The target is a bacterial universal stress protein. Its binding site here was a patch of loops and helices rich in basic side chains.

Target sequence: MTVLLAYVPTPQGAAALETAIAEAKLRDERLVVLNGSRGDAYDDPRFAQPGQVTEVQGRLTDAGVSFDWRQEVGEDVVSAVLDAVDELTPSVLVIGLRKRSPTGKLFLGSRAQQLLLHAPCPVLAVKAS

Starting minibinder, 87 residues: MKKLKKYLAELDFQFFNPESGEPEFPSVDIEIEAKDEKEAEKKAEKLLLKIVKAKENGNEKEHKKVFGSDYLPDDLENYNFEVYKMR

Modelled complex:
Amino acid sequence: MTVLLAYVPTPQGAAALETAIAEAKLRDERLVVLNGSRGDAYDDPRFAQPGQVTEVQGRLTDAGVSFDWRQEVGEDVVSAVLDAVDELTPSVLVIGLRKRSPTGKLFLGSRAQQLLLHAPCPVLAVKAS
Amino acid sequence: MKKLKKYLAELDFQFFNPESGEPEFPSVDIEIEAKDEKEAEKKAEKLLLKIVKAKENGNEKEHKKVFGSDYLPDDLENYNFEVYKMR
């Protein structure tokens, strides 16, 4: 079984990474980390650059977690994550949230809402502090 | 003299699609310049609310600019934004 993390290099992504590490250890499972961009990966700040990749992989190695790192370009990120869920049938999908509402209604964002609606597995949503 | 930094403003929307009976969640990426993250967040919020206000003011041109003709303004159920520092 696997824990799947949809990773973005942001404060909430870092929080989600730490939670995913803890979940993988608790479950004694492999951690798959997926990072993607639908467009120009060089210019997309949501796509991890080589130095950021090295840092995350170092954190995973130091934590002693068995892991796979995946980066995908050109496909819609939600679709890429859902395809990975279908492939891996993970025990849990971990996602990061930054909760922000300019008007009184709660909306977690387009990607988070789509994953919560459509992922056929448990979803663990992690907020940044 | 402070150098402006580049940010990506991700504008997220929830629309109801009456043909499918399902919500849809389009997202628009807009590049903005700001001196820091706080200013970038203020600019992104202003852009988002300007798009939302287009329905109230009958500014169909601004709505079509952002979404094309795929969504009617009155189908909008919710919205939010996030900024990301570029480079």

The binder laid three strands and a loop across target residues Asp43 to Arg46 and Arg98 to Leu117. Every structure and outcome here was computed, with nothing measured at the bench. Each mutant was compared with the best design so far, the baseline. Changes were always to the binder, and the partners named for its residues belong to the target.

The first mutant changed aspartate 12 to asparagine and lysine 85 to arginine. Asp12 had rested against Phe107, Gly109 and Ser110, hydrogen bonding to the Ser110 backbone, while Lys85 grazed Pro45. The predicted effect was strongly negative. Asn12 kept only Phe107, and binder Phe25 and Pro26 each lost a contact. Arg85 still grazed Pro45, so the missing carboxylate seemed the likelier cause.

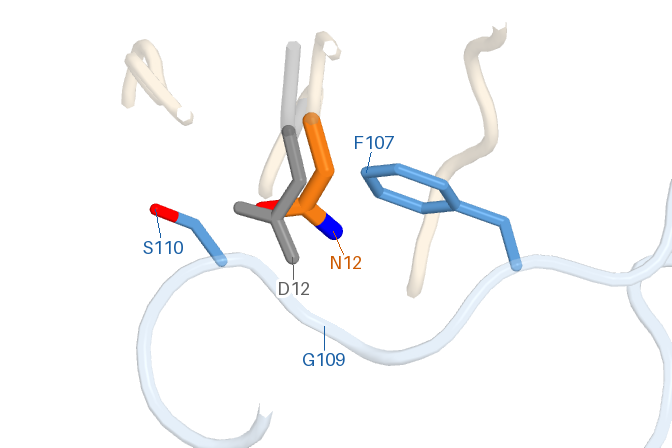
Aspartate 12 to asparagine beside Phe107, Gly109 and Ser110, with the old side chain gray, the new one orange and target residues blue. Only one of the repeated predictions is pictured each time, with dashes for its possible hydrogen bonds; the text follows the consensus of the predictions, so the two can differ.

Next came aspartate 29 to valine with glutamate 77 to alanine. Asp29 had formed salt bridges with Arg38 and Arg46, whereas Glu77 hardly reached Lys105. The predicted effect was large and negative. The binder could not be placed reliably, perhaps because valine offered those arginines no polar partner.

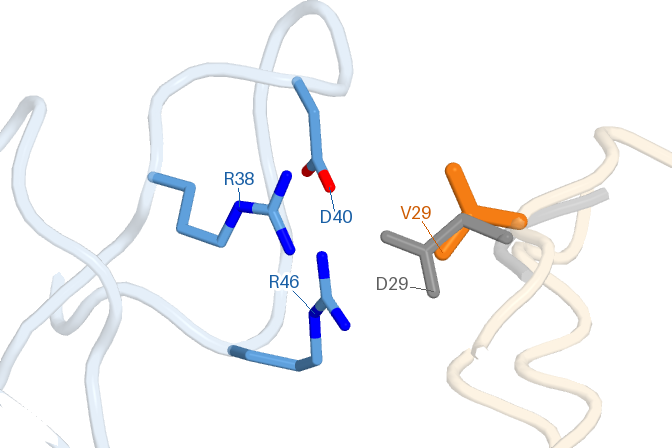
Aspartate 29 to valine, near target Arg38, Asp40 and Arg46.

Glutamate 10 to alanine was paired with tyrosine 84 to tryptophan. Glu10 had bridged Arg46 and Arg111, and Tyr84 lay against Thr10, Pro45 and Arg46. The prediction came out strongly negative. Trp84 kept those neighbors and added Val8, but Ala10 lost both salt bridges, which probably outweighed any extra packing.

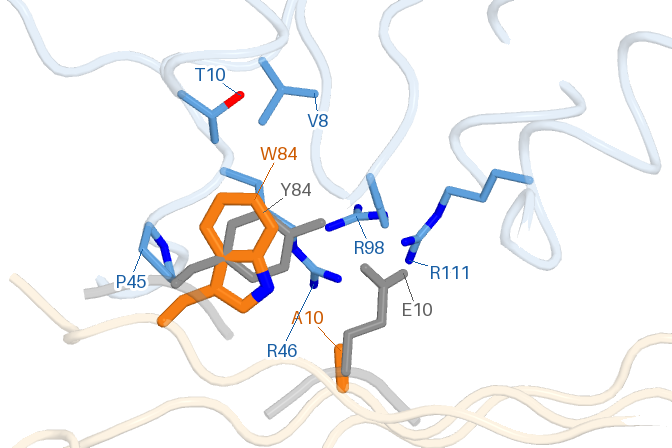
Tyrosine 84 to tryptophan and glutamate 10 to alanine, with target Val8, Pro45, Arg46 and Arg111.

Another mutant changed asparagines 78 and 80 to aspartate. Asn78 had touched Lys105, Phe107 and the Leu106 backbone, while Asn80 touched Ser101 and hydrogen bonded to the Arg100 and Phe107 backbones. The predicted effect was positive, and this became the baseline. Asp78 formed a salt bridge with Lys105, and Asp80 hydrogen bonded to Ser101 and Thr103. Carboxylates plausibly suited this loop's positive charge and hydroxyl groups, though neither change was tested alone.

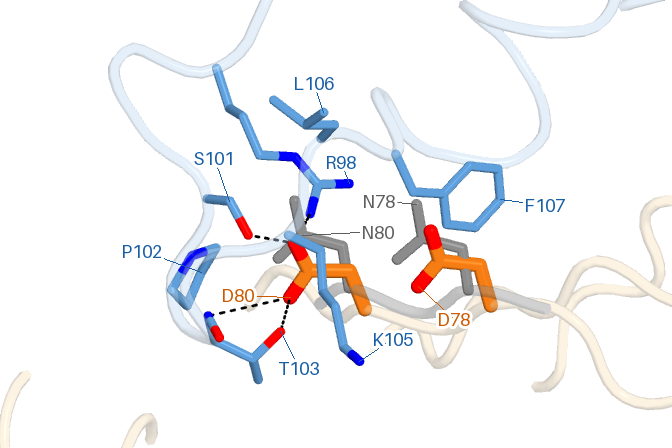
Asparagines 78 and 80 to aspartate, along target Ser101, Thr103, Lys105 and Phe107.

Phenylalanine 25 to threonine came with aspartate 29 to tyrosine. Phe25 had nestled among Phe107, Ser110, Gln113, Gln114 and Leu117, and Asp29 paired with Arg46. Together they had a strongly negative predicted effect. No trustworthy pose emerged, and losing either the ring's packing or the salt bridge could have been responsible.

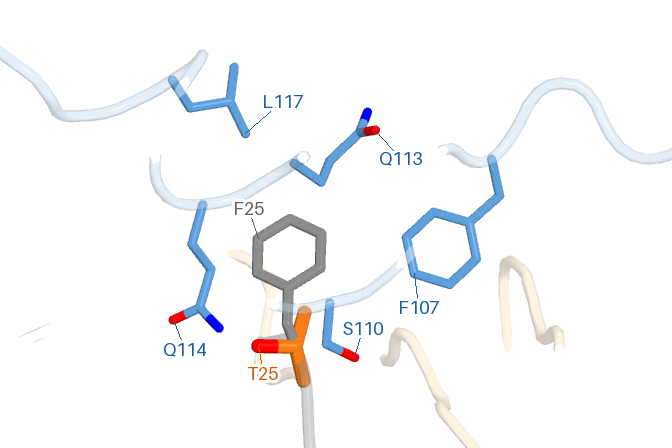
Phenylalanine 25 to threonine, overlaid on the baseline pose among target Phe107, Gln113, Gln114 and Leu117.

Aspartate 29 to asparagine was then tried with phenylalanine 81 to histidine. Asp29 had paired with Arg46, while Phe81 leaned on Pro102 and Thr103 and hydrogen bonded through its backbone to Arg98. The predicted effect was roughly neutral, so the baseline stayed. Asn29 hydrogen bonded to Arg46, suggesting that an uncharged polar group could serve there. His81 made only glancing contacts, possibly offset by a new salt bridge from binder Glu10 to target Arg98.

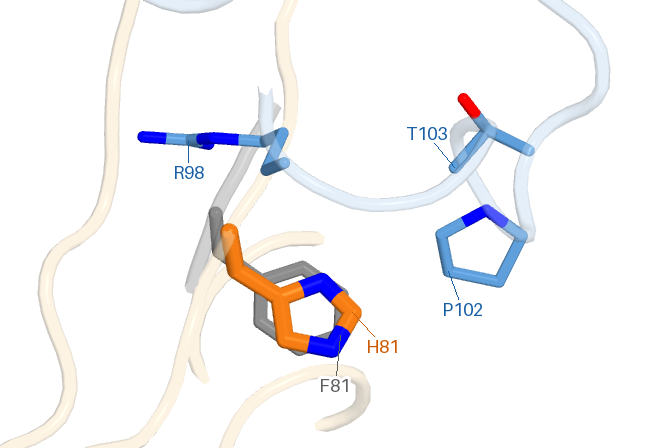
Phenylalanine 81 to histidine, beside target Arg98, Pro102 and Thr103.

Lysine 6 to arginine and glutamate 31 to lysine altered two strand positions that had no lasting contact with the target. The predicted effect was positive, and both were carried forward. Arg6 and Lys31 each formed a salt bridge with Asp43, apparently extending the interface around an acidic spot on a largely basic site.

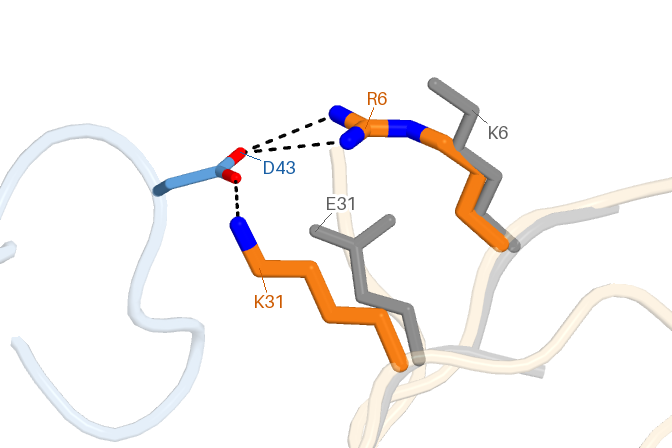
Glutamate 31 to lysine and lysine 6 to arginine, with target Asp43.

The next changes were phenylalanine 13 to tyrosine and serine 27 to alanine. Both old residues had brushed Ser110, and Phe13 also skimmed Phe107. The predicted effect was sharply negative. The new residues remained marginal, and binder Tyr84 lost a hydrogen bond to target Arg111, but the contacts did not explain so large a drop.

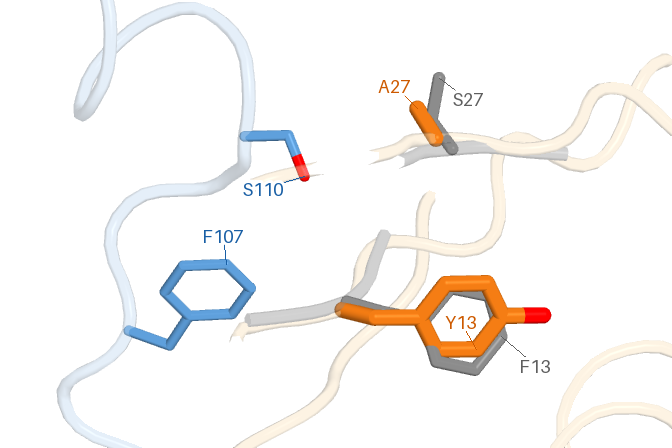
Phenylalanine 13 to tyrosine and serine 27 to alanine, near target Phe107 and Ser110.

Phenylalanine 25 to glutamate was combined with aspartate 78 to alanine. Phe25 had sat in the patch around Phe107 and Leu117, and Asp78 paired with Lys105. A strongly negative effect was predicted. Glu25 only hydrogen bonded to Gln114, Ala78 held no steady contact, and the binder shifted, breaking its Arg6 salt bridge. Two anchors had probably gone at once.

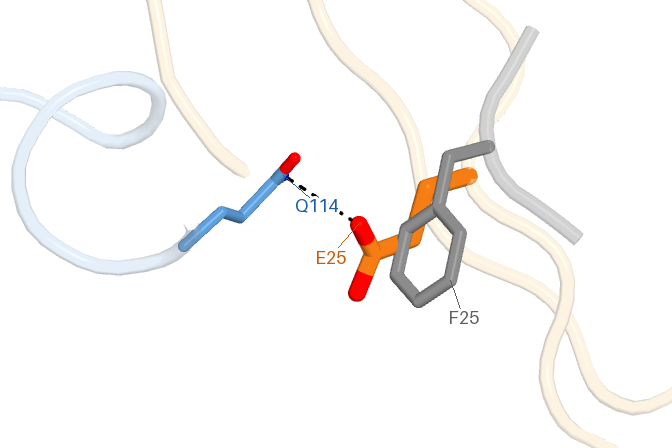
Phenylalanine 25 to glutamate near target Gln114, with the old binder overlaid on the new pose.

Proline 26 to asparagine accompanied glutamate 82 to arginine. The Pro26 backbone had hydrogen bonded to Ser110, while Glu82 engaged Gln12 and formed a salt bridge with Arg98. The predicted effect was strongly negative. Arg82 reached the Lys99 backbone but put positive charge beside Arg98, and binder positions 25 and 26 lost their backbone bonds to Ser110. Repulsion and a looser loop may both have contributed.

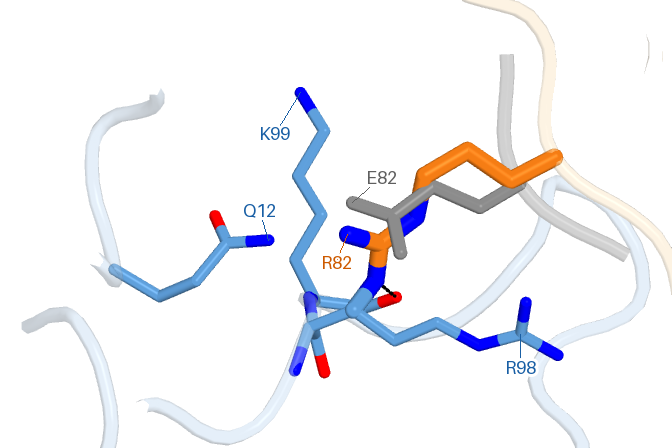
Glutamate 82 to arginine, among target Gln12, Arg98 and Lys99.

Aspartates 78 and 80 were then changed to asparagine. Between them they had held Lys105, Phe107, Ser101 and Thr103. The predicted effect was large and negative. The amides returned to hydrogen bonding with the Leu106 and Phe107 backbones, and the Lys105 salt bridge vanished. This reversal supported the idea that the target loop preferred the acidic pair.

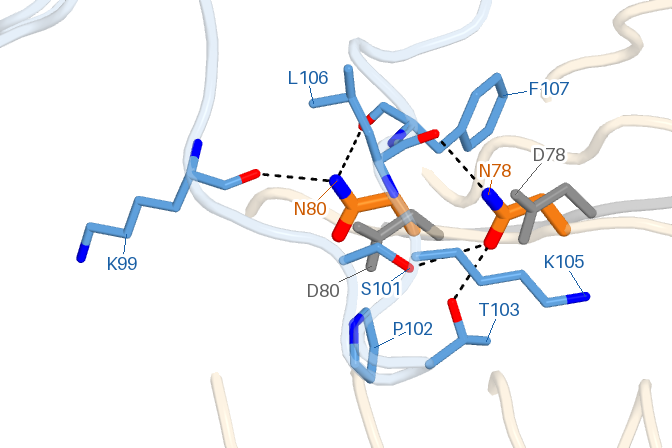
Aspartates 78 and 80 to asparagine, along target Ser101, Thr103, Lys105, Leu106 and Phe107.

Glutamate 82 to aspartate went with arginine 87 to tryptophan. Glu82 had reached both Gln12 and Arg98, whereas Arg87 had no regular partner. Here the predicted effect was negative. Asp82 kept the Arg98 salt bridge but lost Gln12, plausibly because it was one carbon shorter, and Trp87 found nothing to hold.

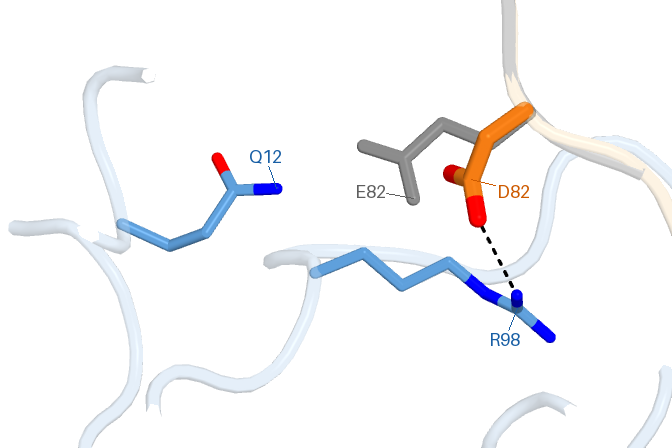
Glutamate 82 to aspartate, with target Gln12 and Arg98.

Proline 73 to asparagine was tested with phenylalanine 81 to tyrosine. Pro73 had made no steady contact, and Phe81 met Arg98, Pro102 and Thr103. The predicted effect was essentially neutral, and neither change was kept. Asn73 stayed unengaged and Tyr81 reproduced the old contacts, so the added hydroxyl seemed to matter little.

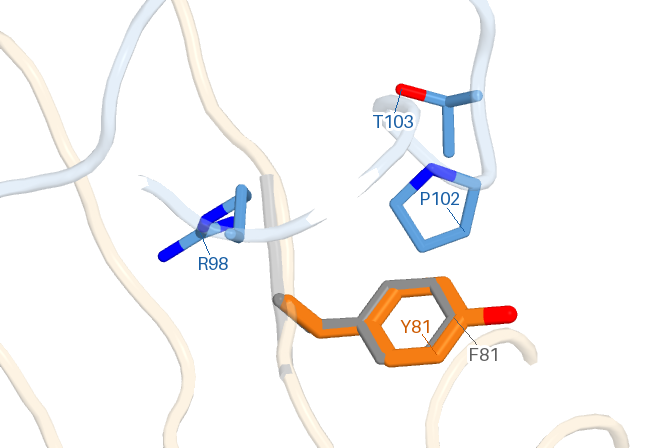
Phenylalanine 81 to tyrosine, beside target Arg98, Pro102 and Thr103.

Glutamate 10 to tryptophan was joined by aspartate 29 to tyrosine. Both acids had paired with Arg46, and Glu10 also with Arg111. The prediction was strongly negative. No dependable complex was found, likely because bulky rings could not stand in for the charge pairing around Arg46.

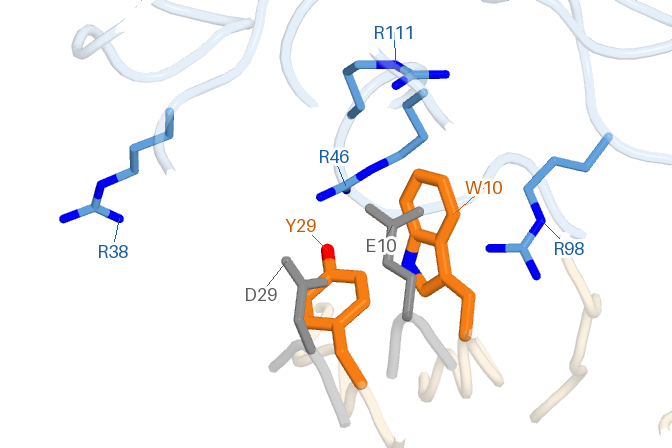
Glutamate 10 to tryptophan and aspartate 29 to tyrosine, with target Arg38, Arg46, Arg98 and Arg111.

Another mutant carried phenylalanine 81 to methionine and methionine 86 to phenylalanine. Phe81 had covered Pro102 and Thr103, and Met86 lay on Asp43 and Pro45. Its predicted effect was markedly negative. Phe86 kept the same partners, Met81 merely grazed Arg98, and binder Asp12 lost contacts with target Phe107, Gly109 and Ser110. Histidine at 81 had shed similar packing without a net cost, so the disturbance at Asp12 may have mattered more.

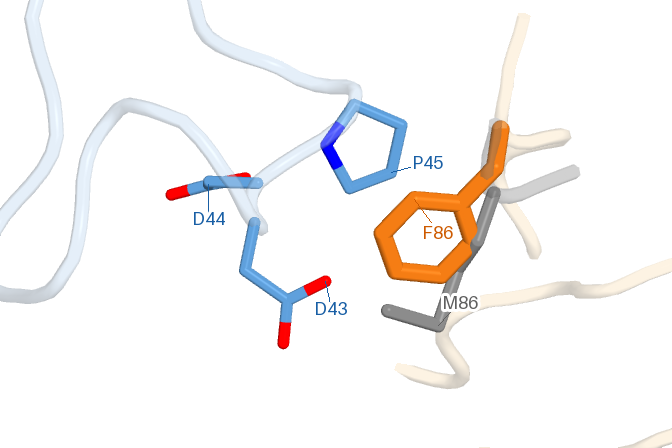
Methionine 86 to phenylalanine, near target Asp43, Asp44 and Pro45.

Leucine 8 to phenylalanine was paired with phenylalanine 81 to leucine. Leu8 had rested on Pro45, and Phe81 on Pro102 and Thr103. The predicted effect was negative. Phe8 added Arg46 and Leu81 lost Thr103, while binder Arg6 and Met86 let go of target Asp43 and Pro45, respectively. The larger ring at position 8 may have crowded its neighbors.

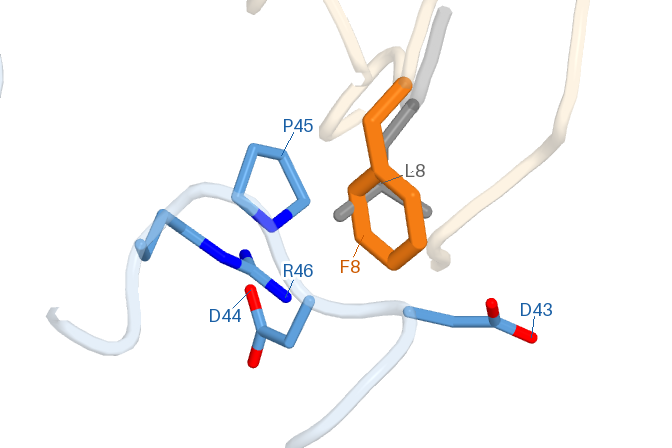
Leucine 8 to phenylalanine, beside target Asp43, Pro45 and Arg46.

The best design overall combined lysine 6 to arginine, glutamate 31 to lysine, and asparagines 78 and 80 to aspartate. Relative to the start, the predicted effect was strongly positive, and the interface was modelled with confidence.

Final sequence: MKKLKRYLAELDFQFFNPESGEPEFPSVDIKIEAKDEKEAEKKAEKLLLKIVKAKENGNEKEHKKVFGSDYLPDDLEDYDFEVYKMR

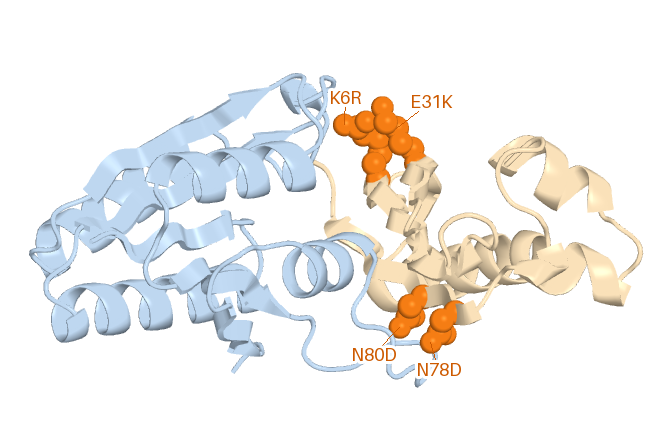
The final complex, with the target pale blue, the binder pale orange and side chains that differ from the start as orange spheres.

For this target, the predictions favored matching charge locally. That meant binder acids at 10 for target Arg46 and Arg111, at 78 and 80 for the Ser101 to Lys105 loop, and at 82, where glutamate spanned Gln12 and Arg98. Binder position 29 suited aspartate or asparagine facing Arg46, and basic residues at 6 and 31 suited Asp43. The favored packing came from binder Phe25 near target Phe107 and Leu117, with Asp12 and Pro26 holding target Ser110, and from Leu8, Tyr84 and Met86 around target Pro45. Binder position 81 tolerated several aromatic rings.

The predictions disfavored mutants that removed the Phe25 ring or the Asp12 charge, put hydrophobic or aromatic residues at 10 or 29, set a positive charge beside target Arg98, or added bulk around target Pro45. Because the changes came in pairs, each single-position preference remained an inference.